The target was a DUF4188 domain-containing protein.

Target sequence: MRRVVASLPDGNAELCLVRMGFQVRGLSGWFHARTLRAAIARDADRAVAEGAGLLGSESFTIARGHFGVLQYWRSFDALDAWSHRPPHSEWWRAAVDRMRRKQDLGVYHEVFLVPAANLESIYLDCEPAGLARFGKLGEPVGPSTTARGRLGMMRR

Starting nanobody sequence: DVQLVESGGGSVQAGGSLRLSCAASGKLLFSNSMGWFRQAPGKEREGVAAGYSLGGRTYYADSVKGRFTVSLDNAENTVYLQMNSLKPEDTALYYCAANDGPGLGGLKAESIFYWGQGTQVTVSS

Structure prediction before any mutation:
């Protein structure tokens, strides 16, 4: 069994994780969600290309009509600056205005600020996912062979 | 539509105090992050203070740190600015600001979705 641990890239003191989800109601909700997903994906590609601080982006699906994206930002300040600049601010403002007029799509987001010291991970025979897609990879050795050790190495 | 209504502005002698408040009359969809900007005559509108819902975070411009306190009442969509030890340099039109998002765009004026009408603060020497 191949074991891998991942940590933040060198120099990153924290991680800002954004989970943005969609809950579709009706056919018009599906079209609205499709438009938003496309805009989010294009915006993520631009954020990476411009070095804005987006470390990685992954899609998720919970159930029929419930899906979204996880975005890994190097800091809250990077997320905040990017998400409120054109063209992101323009398409987001339009989306919010539509949602006030139509109740065909539920949208939520969750923002988590995690100090580097409060992160631990282990991957067992996995393709790269989450932190492993952009983080610093290693093998668990000594204290890092357990979750307690991985967190205790960071001294909470 | 979301509308922001400020109150609490006025005139005061240097060293005095004022408390501003701002309530959103509509419903913000995502954010309980609200803040204050100001614009003195002949100057650019500048960020003053922000209250972020994320972990109770606050942010202050260097020029007001230690003198101003921002507080956010998430349940009422209301932000307050307690201004103490006021100086003539604090004279400006103070604007309430809010977004439908997790923050206020690093307190950049171009990042703000909703503005109040402004309330005048005048500090005489």
């Amino acid at each position: 069994m191949r074991r891998v641990v991942a940590s933040l890239p060198d120099g990153n003191a924290e991680l800002c994780l954004v989970r943005m989800g969609f809950q579709v109601r009706g056919l018009s909700g599906w079209f609205h969600a499709r438009t938003l997903r496309a805009a989010i994906a294009r915006d993520a590609d631009r954020a990476v290309a411009e070095g804005a601080g987006l470390l990685g982006s992954e899609s998720f699906t919970i159930a029929r009509g419930h899906f979204g994206v996880l975005q890994y930002w190097r800091s809250f300040d990077a997320l905040d600056a990017w998400s409120h600049r054109p063209p992101h601010s323009e398409w987001w403002r339009a989306a919010v205005d539509r949602m006030r007029r139509k109740q065909d799509l539920g949208v939520y987001h969750e923002v988590f600020l995690v100090p580097a010291a409060n992160l631990e991970s282990i991957y067992l025979d996995c393709e790269p996912a989450g932190l492993a897609r952009f983080g610093k990879l290693g093998e668990p050795v000594g204290p890092s062979t357990t979750a307690r050790g991985r967190l205790g190495m960071m001294r909470r | 539509d979301v509308q922001l209504v400020e109150s609490g502005g006025g005139s005061v002698q240097a060293g005095g105090s004022l408390r501003l408040s701002c309530a959103a009359s509509g419903k913000l969809l995502f954010s309980n992050s609200m803040g204050w900007f100001r614009q003195a005559p002949g100057k650019e509108r500048e960020g003053v203070a922000a209250g972020y819902s994320l972990g109770g975070r606050t942010y202050y411009a260097d020029s007001v740190k230690g003198r101003f306190t921002v507080s956010l009442d998430n349940a009422e969509n209301t932000v307050y600015l307690q201004m103490n030890s006021l100086k003539p340099e604090d004279t400006a039109l103070y604007y309430c600001a809010a977004n439908d998002g997790p923050g206020l765009g690093g307190l950049k004026a171009e990042s703000i979705f909703y503005w109040g009408q402004g309330t005048q603060v005048t500090v005489s020497s």

All structures and binding outcomes described here were computed, not measured.

## Candidate 1: positions 54 and 102

Isoleucine in place of Leu54 in CDR2 and phenylalanine in place of Pro102 in CDR3 (numbered sequentially along the chain) gave a predicted gain. Ile54 lay against the target's Phe76, Val111 and Leu113, just as leucine had. Phe102 kept proline's contacts with target Phe76 and Leu79 and also reached Val18, His109 and Val111. The larger ring probably filled this mostly hydrophobic patch better, though the substitutions came as a pair. This candidate became the current lead.

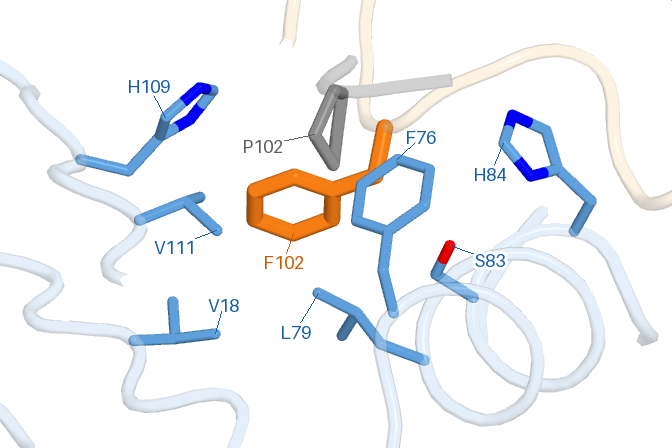
Phenylalanine (new, orange) in place of Pro102 (old, gray), with target residues in blue, including Val18, Phe76, Leu79, His109 and Val111. Dashes in these pictures mark polar contacts in a single prediction; some don't hold up in repeat predictions, and the text doesn't count them.

## Candidate 2: positions 52 and 104

With arginine in place of Tyr52 in CDR2 and threonine in place of Leu104 in CDR3, predicted affinity fell sharply. Tyr52 had touched target Phe76 and hydrogen-bonded to Asp80, which the binder's Leu104 also bound through its backbone. The candidate could not be placed reliably on the target, so its contacts offered no explanation.

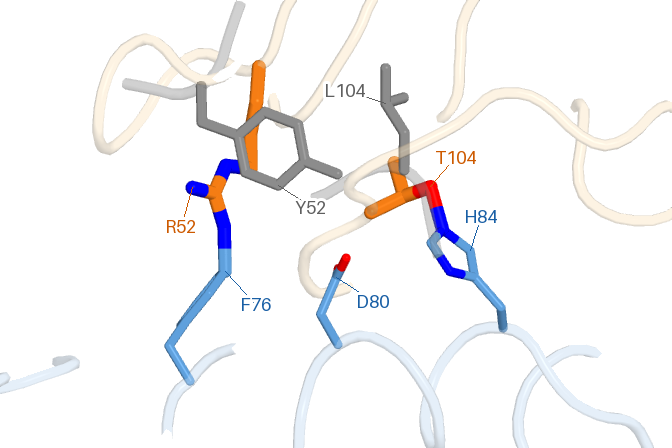
Arginine in place of Tyr52 and threonine in place of Leu104, near target Phe76, Asp80 and His84.

## Candidate 3: positions 27 and 104

Methionine in place of Lys27 in CDR1, with glutamate in place of Leu104, was strongly disfavored by the calculation. The original residues had made backbone hydrogen bonds to target Arg100 and Asp80, respectively. A glutamate near Asp80 might have been repelled, but there was no trustworthy model of the complex in which to check.

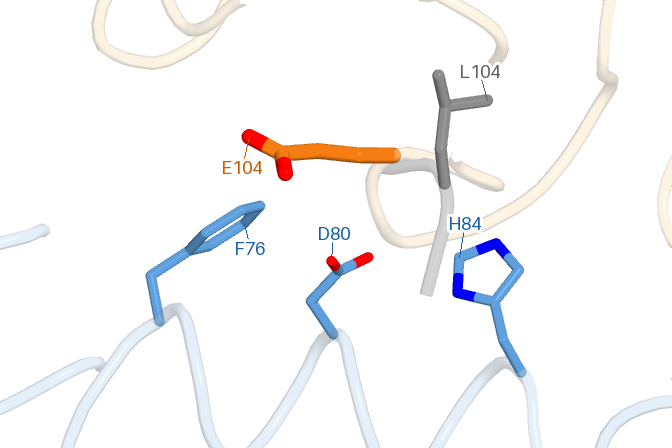
Glutamate in place of Leu104, near target Phe76, Asp80 and His84.

## Candidate 4: positions 102 and 111

Proline in place of Phe102 and asparagine in place of Ser111, both in CDR3, underperformed in silico. Asn111 touched target His84 as serine had, whereas proline gave up target Val18, His109 and Val111. The binder's Ile112 also lost its backbone hydrogen bond to target Arg93. The result supported the idea that position 102 benefited from a large ring.

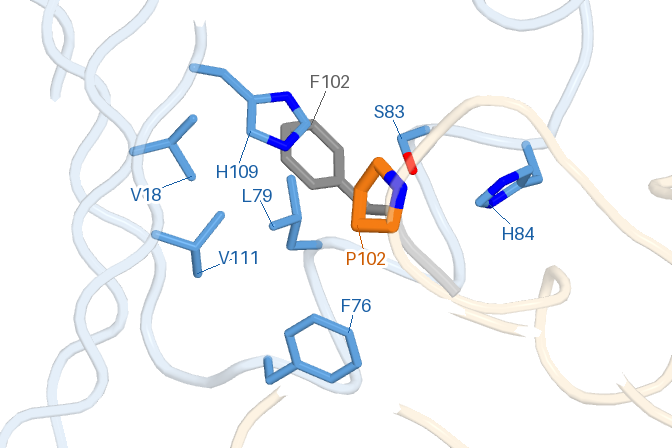
Proline in place of Phe102, among target residues including Val18, Phe76, Leu79, His109 and Val111.

## Candidate 5: position 30

The modelled interaction got weaker with isoleucine in place of Phe30 in CDR1. Phenylalanine had nestled among target Trp92, Val96, Met99, Val107 and His109, but isoleucine reached only Trp92 and His109. Being hydrophobic was apparently not enough here without the breadth of the ring.

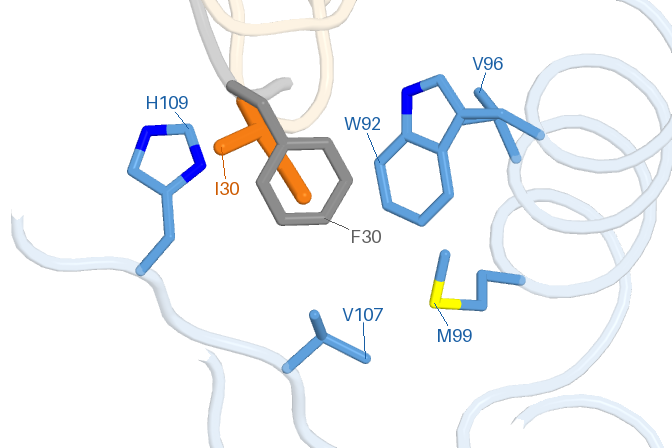
Isoleucine in place of Phe30, with target Trp92, Val96, Met99, Val107 and His109.

## Candidate 6: positions 103 and 113

Asparagine in place of both Gly103 and Phe113 in CDR3 brought a large predicted loss. The glycine backbone had hydrogen-bonded to target His84, and the phenylalanine had rested on target Trp92 and Arg93. No dependable binding arrangement emerged. Crowding the loop and removing an aromatic surface were both plausible causes.

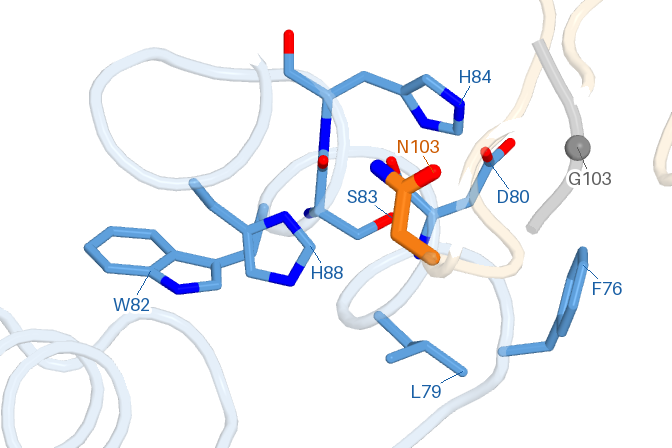
Asparagine in place of Gly103, overlaid on the earlier design's pose near target Asp80, Ser83 and His84.

## Candidate 7: positions 29 and 103

Pairing glutamine in place of Leu29 in CDR1 with asparagine in place of Gly103 made predicted affinity fall steeply. Leu29 had leaned on target Arg100, and the new complex was too uncertain to interpret. Asn103, shared with the previous candidate, was a natural suspect, since glycine allows tight turns and close approaches. It was never tested alone, however.

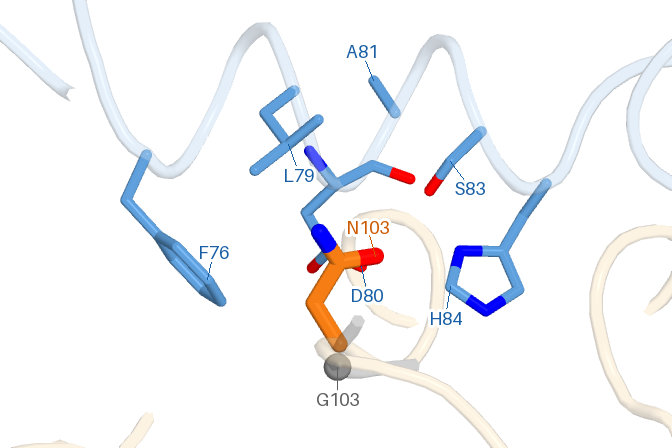
Asparagine in place of Gly103, superimposed on the earlier design's pose beside target Leu79, Asp80, Ser83 and His84.

## Candidate 8: position 100

Glutamate in place of Asp100 in CDR3 outperformed the current lead in silico. Like aspartate, it formed a salt bridge with target Arg100, touched Val96 and made a backbone hydrogen bond to Trp92. Elsewhere, the binder's Arg57 gained a salt bridge to target Glu14, while its Tyr52 and Phe113 settled against target Asp80 and Val96, respectively. The extra methylene may have let the loops sit more comfortably while keeping the charge pair intact. Glu100 was carried forward.

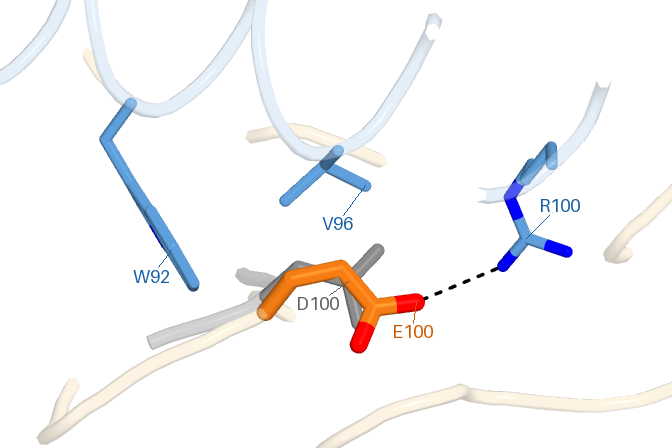
Glutamate in place of Asp100, with target Trp92, Val96 and Arg100.

## Candidate 9: positions 52 and 104

Arginine in place of Tyr52, this time with phenylalanine in place of Leu104, produced a predicted loss. Arg52 still touched target Phe76 but lacked tyrosine's packing and hydrogen bond with Asp80. Phe104 only grazed target Asp80 and His84, without leucine's backbone bond. The binder's Phe30 and Ile54 also shed contacts, suggesting that the looser fit extended beyond the substituted positions.

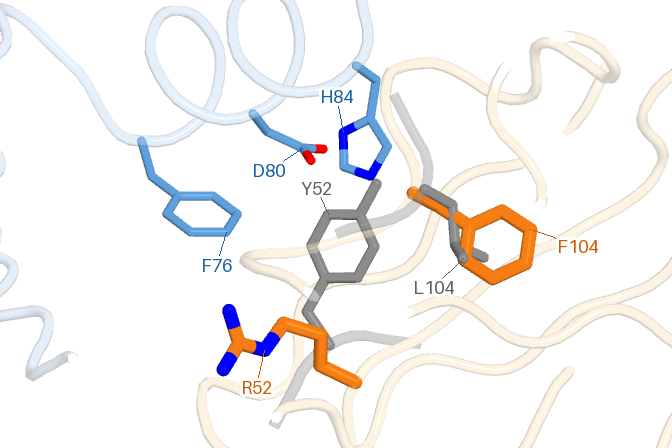
Arginine in place of Tyr52 and phenylalanine in place of Leu104, near target Phe76, Asp80 and His84.

## Candidate 10: positions 102 and 105

With isoleucine in place of Phe102 and phenylalanine in place of Gly105 in CDR3, the modelled interaction got much weaker. Ile102 no longer reached target Val18. Phe105 kept the backbone bond to target Asp80 and pressed against Asp80 and Ala81, but lost the bond to His84. CDR2 also lost contacts with target Glu14 and Asp77, so the redistributed bulk may have shifted the binder.

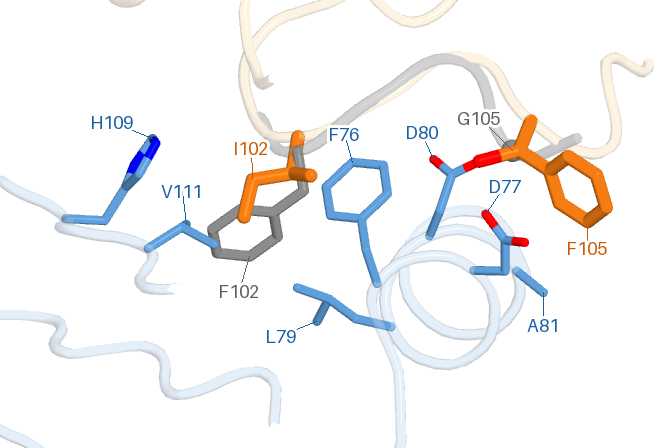
Isoleucine in place of Phe102 and phenylalanine in place of Gly105, near target Phe76, Leu79, Asp80 and Ala81.

## Candidate 11: positions 59 and 113

Phenylalanine in place of Tyr59 in CDR2 and tryptophan in place of Phe113 left predicted affinity about the same. Without its hydroxyl, residue 59 no longer hydrogen-bonded to target Asp77 or stayed against it. Trp113 covered target Trp92, Arg93 and Val96, as phenylalanine had. The effects may have been small or may have cancelled, and neither substitution was kept.

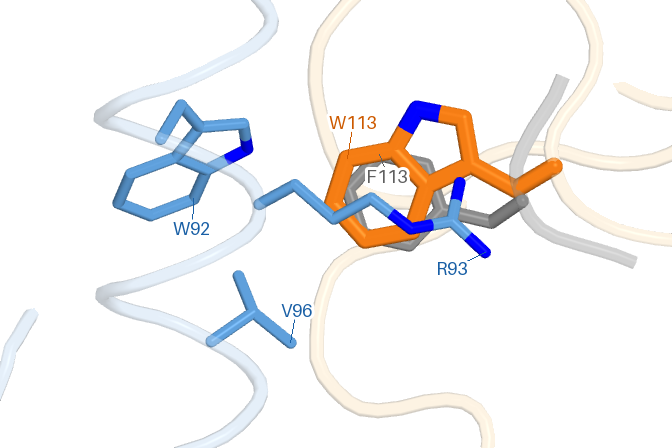
Tryptophan in place of Phe113, with target Trp92, Arg93 and Val96.

## Candidate 12: position 110

Serine in place of Glu110 in CDR3 was essentially neutral in the calculation. Neither residue made lasting contact with the target, which probably explained why removing the charge mattered so little. The current lead kept its glutamate.

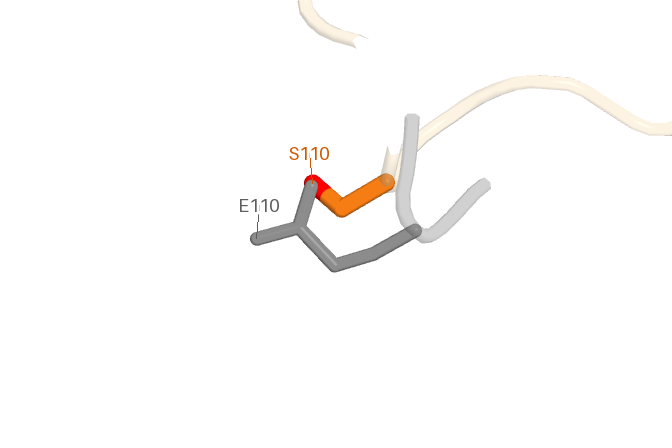
Serine in place of Glu110, with no target residue close enough to be drawn.

## Candidate 13: positions 104 and 111

Predicted affinity rose with phenylalanine in place of Leu104 and asparagine in place of Ser111. The backbone hydrogen bond from position 104 moved from target Asp80 to His84, while the binder's Gly103 made the opposite switch. Where serine had simply touched target His84, Asn111 hydrogen-bonded to its backbone and lay against Ser89. The binder's Lys108 and Glu110 also picked up contacts with His84, although its Gly105 lost a bond there.

Both substitutions had appeared in disfavored candidates with other partners. Together they seemed to reseat the loop, and neither could take sole credit. Both joined the current lead.

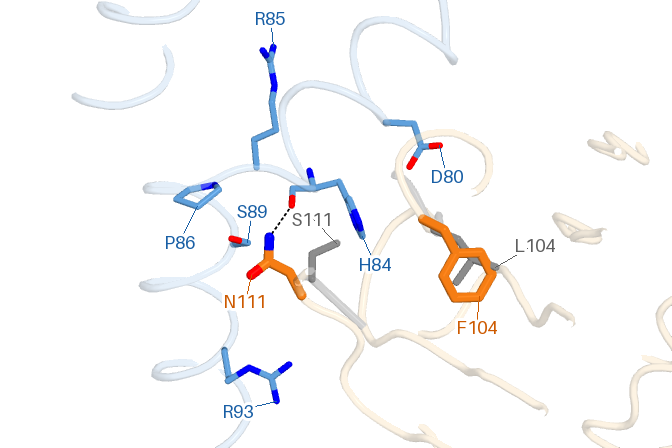
Phenylalanine in place of Leu104 and asparagine in place of Ser111, near target Asp80, His84 and Ser89.

## Candidate 14: position 101

Aspartate in place of Gly101 in CDR3 was disfavored by the calculation. Glycine had only brushed target Trp92, whereas aspartate sat against it and hydrogen-bonded to His88. However, the binder's Phe104, Lys108 and Glu110 lost their newly formed contacts with target His84. The bonds gained apparently did not repay the disturbance to the loop.

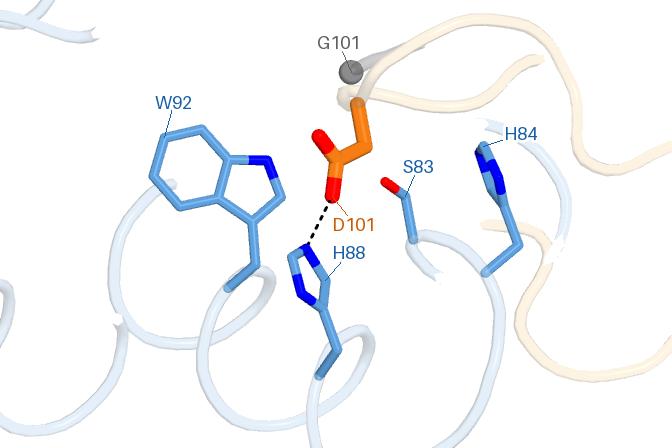
Aspartate in place of Gly101, with target Ser83, His84, His88 and Trp92.

## Candidate 15: positions 59 and 111

Arginine in place of Tyr59 and leucine in place of Asn111 underperformed the current lead in silico. Arg59 formed a salt bridge with target Asp77, tyrosine's former partner, but the binder's Arg57 lost its own bridge to that residue. Leu111 touched target His84 yet lacked the amide to hydrogen-bond with its backbone. The candidate seemed to have traded one charge pair for another while giving up useful hydrogen bonding.

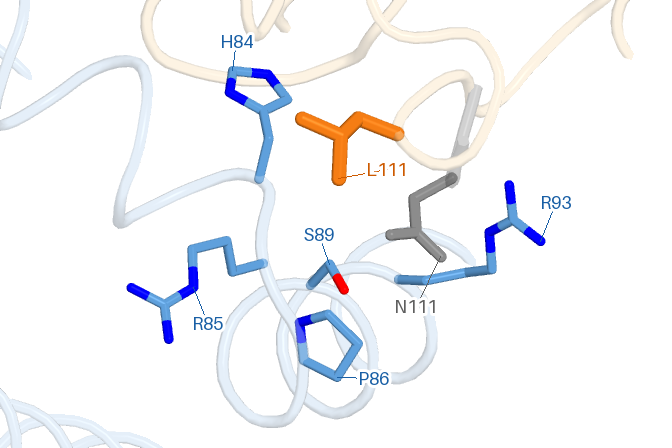
Leucine in place of Asn111, near target His84, Pro86 and Ser89.

## Candidate 16: positions 102 and 103

Valine in place of Phe102, together with arginine in place of Gly103, gave a large predicted loss. Phenylalanine had contacted target Phe76, Leu79, Ser83, His109 and Val111, while valine scarcely reached Phe76 and Val111. Arg103 met target Ser83, but the backbone bonds from binder positions 103 and 106 to target Asp80 disappeared. An underfilled patch and a crowded turn could both have contributed.

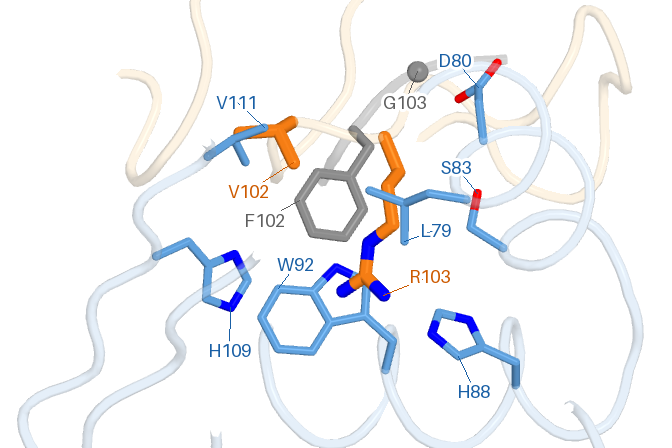
Valine in place of Phe102 and arginine in place of Gly103, near target Leu79, Asp80, Ser83 and Val111.

## What the predictions favored

Candidate 13 was the best design overall, with a large predicted gain over the start and an interface modelled with moderate confidence. It carried Ile54, Glu100, Phe102, Phe104 and Asn111.

Final sequence: DVQLVESGGGSVQAGGSLRLSCAASGKLLFSNSMGWFRQAPGKEREGVAAGYSIGGRTYYADSVKGRFTVSLDNAENTVYLQMNSLKPEDTALYYCAANEGFGFGGLKAENIFYWGQGTQVTVSS

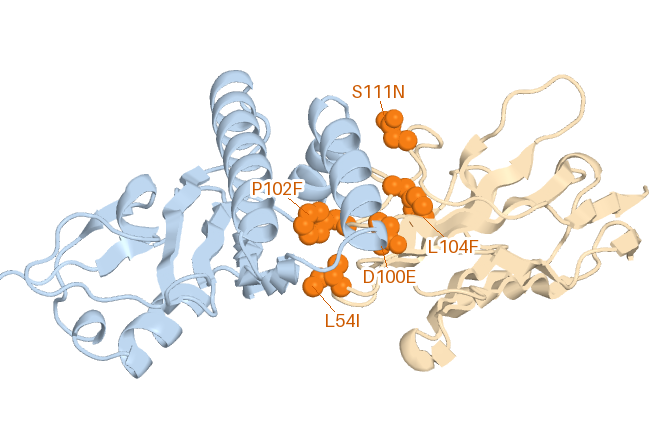
The final complex, with the target in pale blue, the binder in pale orange and side chains that differ from the start as orange spheres.

The predictions favored broad aromatic side chains on the target's hydrophobic surfaces: binder Phe102 against target Phe76, Leu79 and Val111, and binder Phe30 against target Trp92, Met99 and Val107. Binder Ile54 covered target Leu113, and either phenylalanine or tryptophan appeared acceptable at binder position 113.

Among the binder's polar residues, glutamate was preferred to aspartate at position 100, opposite target Arg100. The best design also used its Tyr52 to hydrogen-bond with target Asp80, its Arg57 to pair with target Glu14 and Asp77, and its Phe104 and Asn111 together to engage target His84.

The calculations argued against smaller side chains at binder positions 30 and 102, and against replacing the binder's Gly101, Gly103 or Gly105, though of these only positions 30 and 101 were tested alone. The favored pattern was a glycine-rich CDR3 whose backbone could lie close to target Asp80 and His84, with aromatic rings filling the surfaces nearby.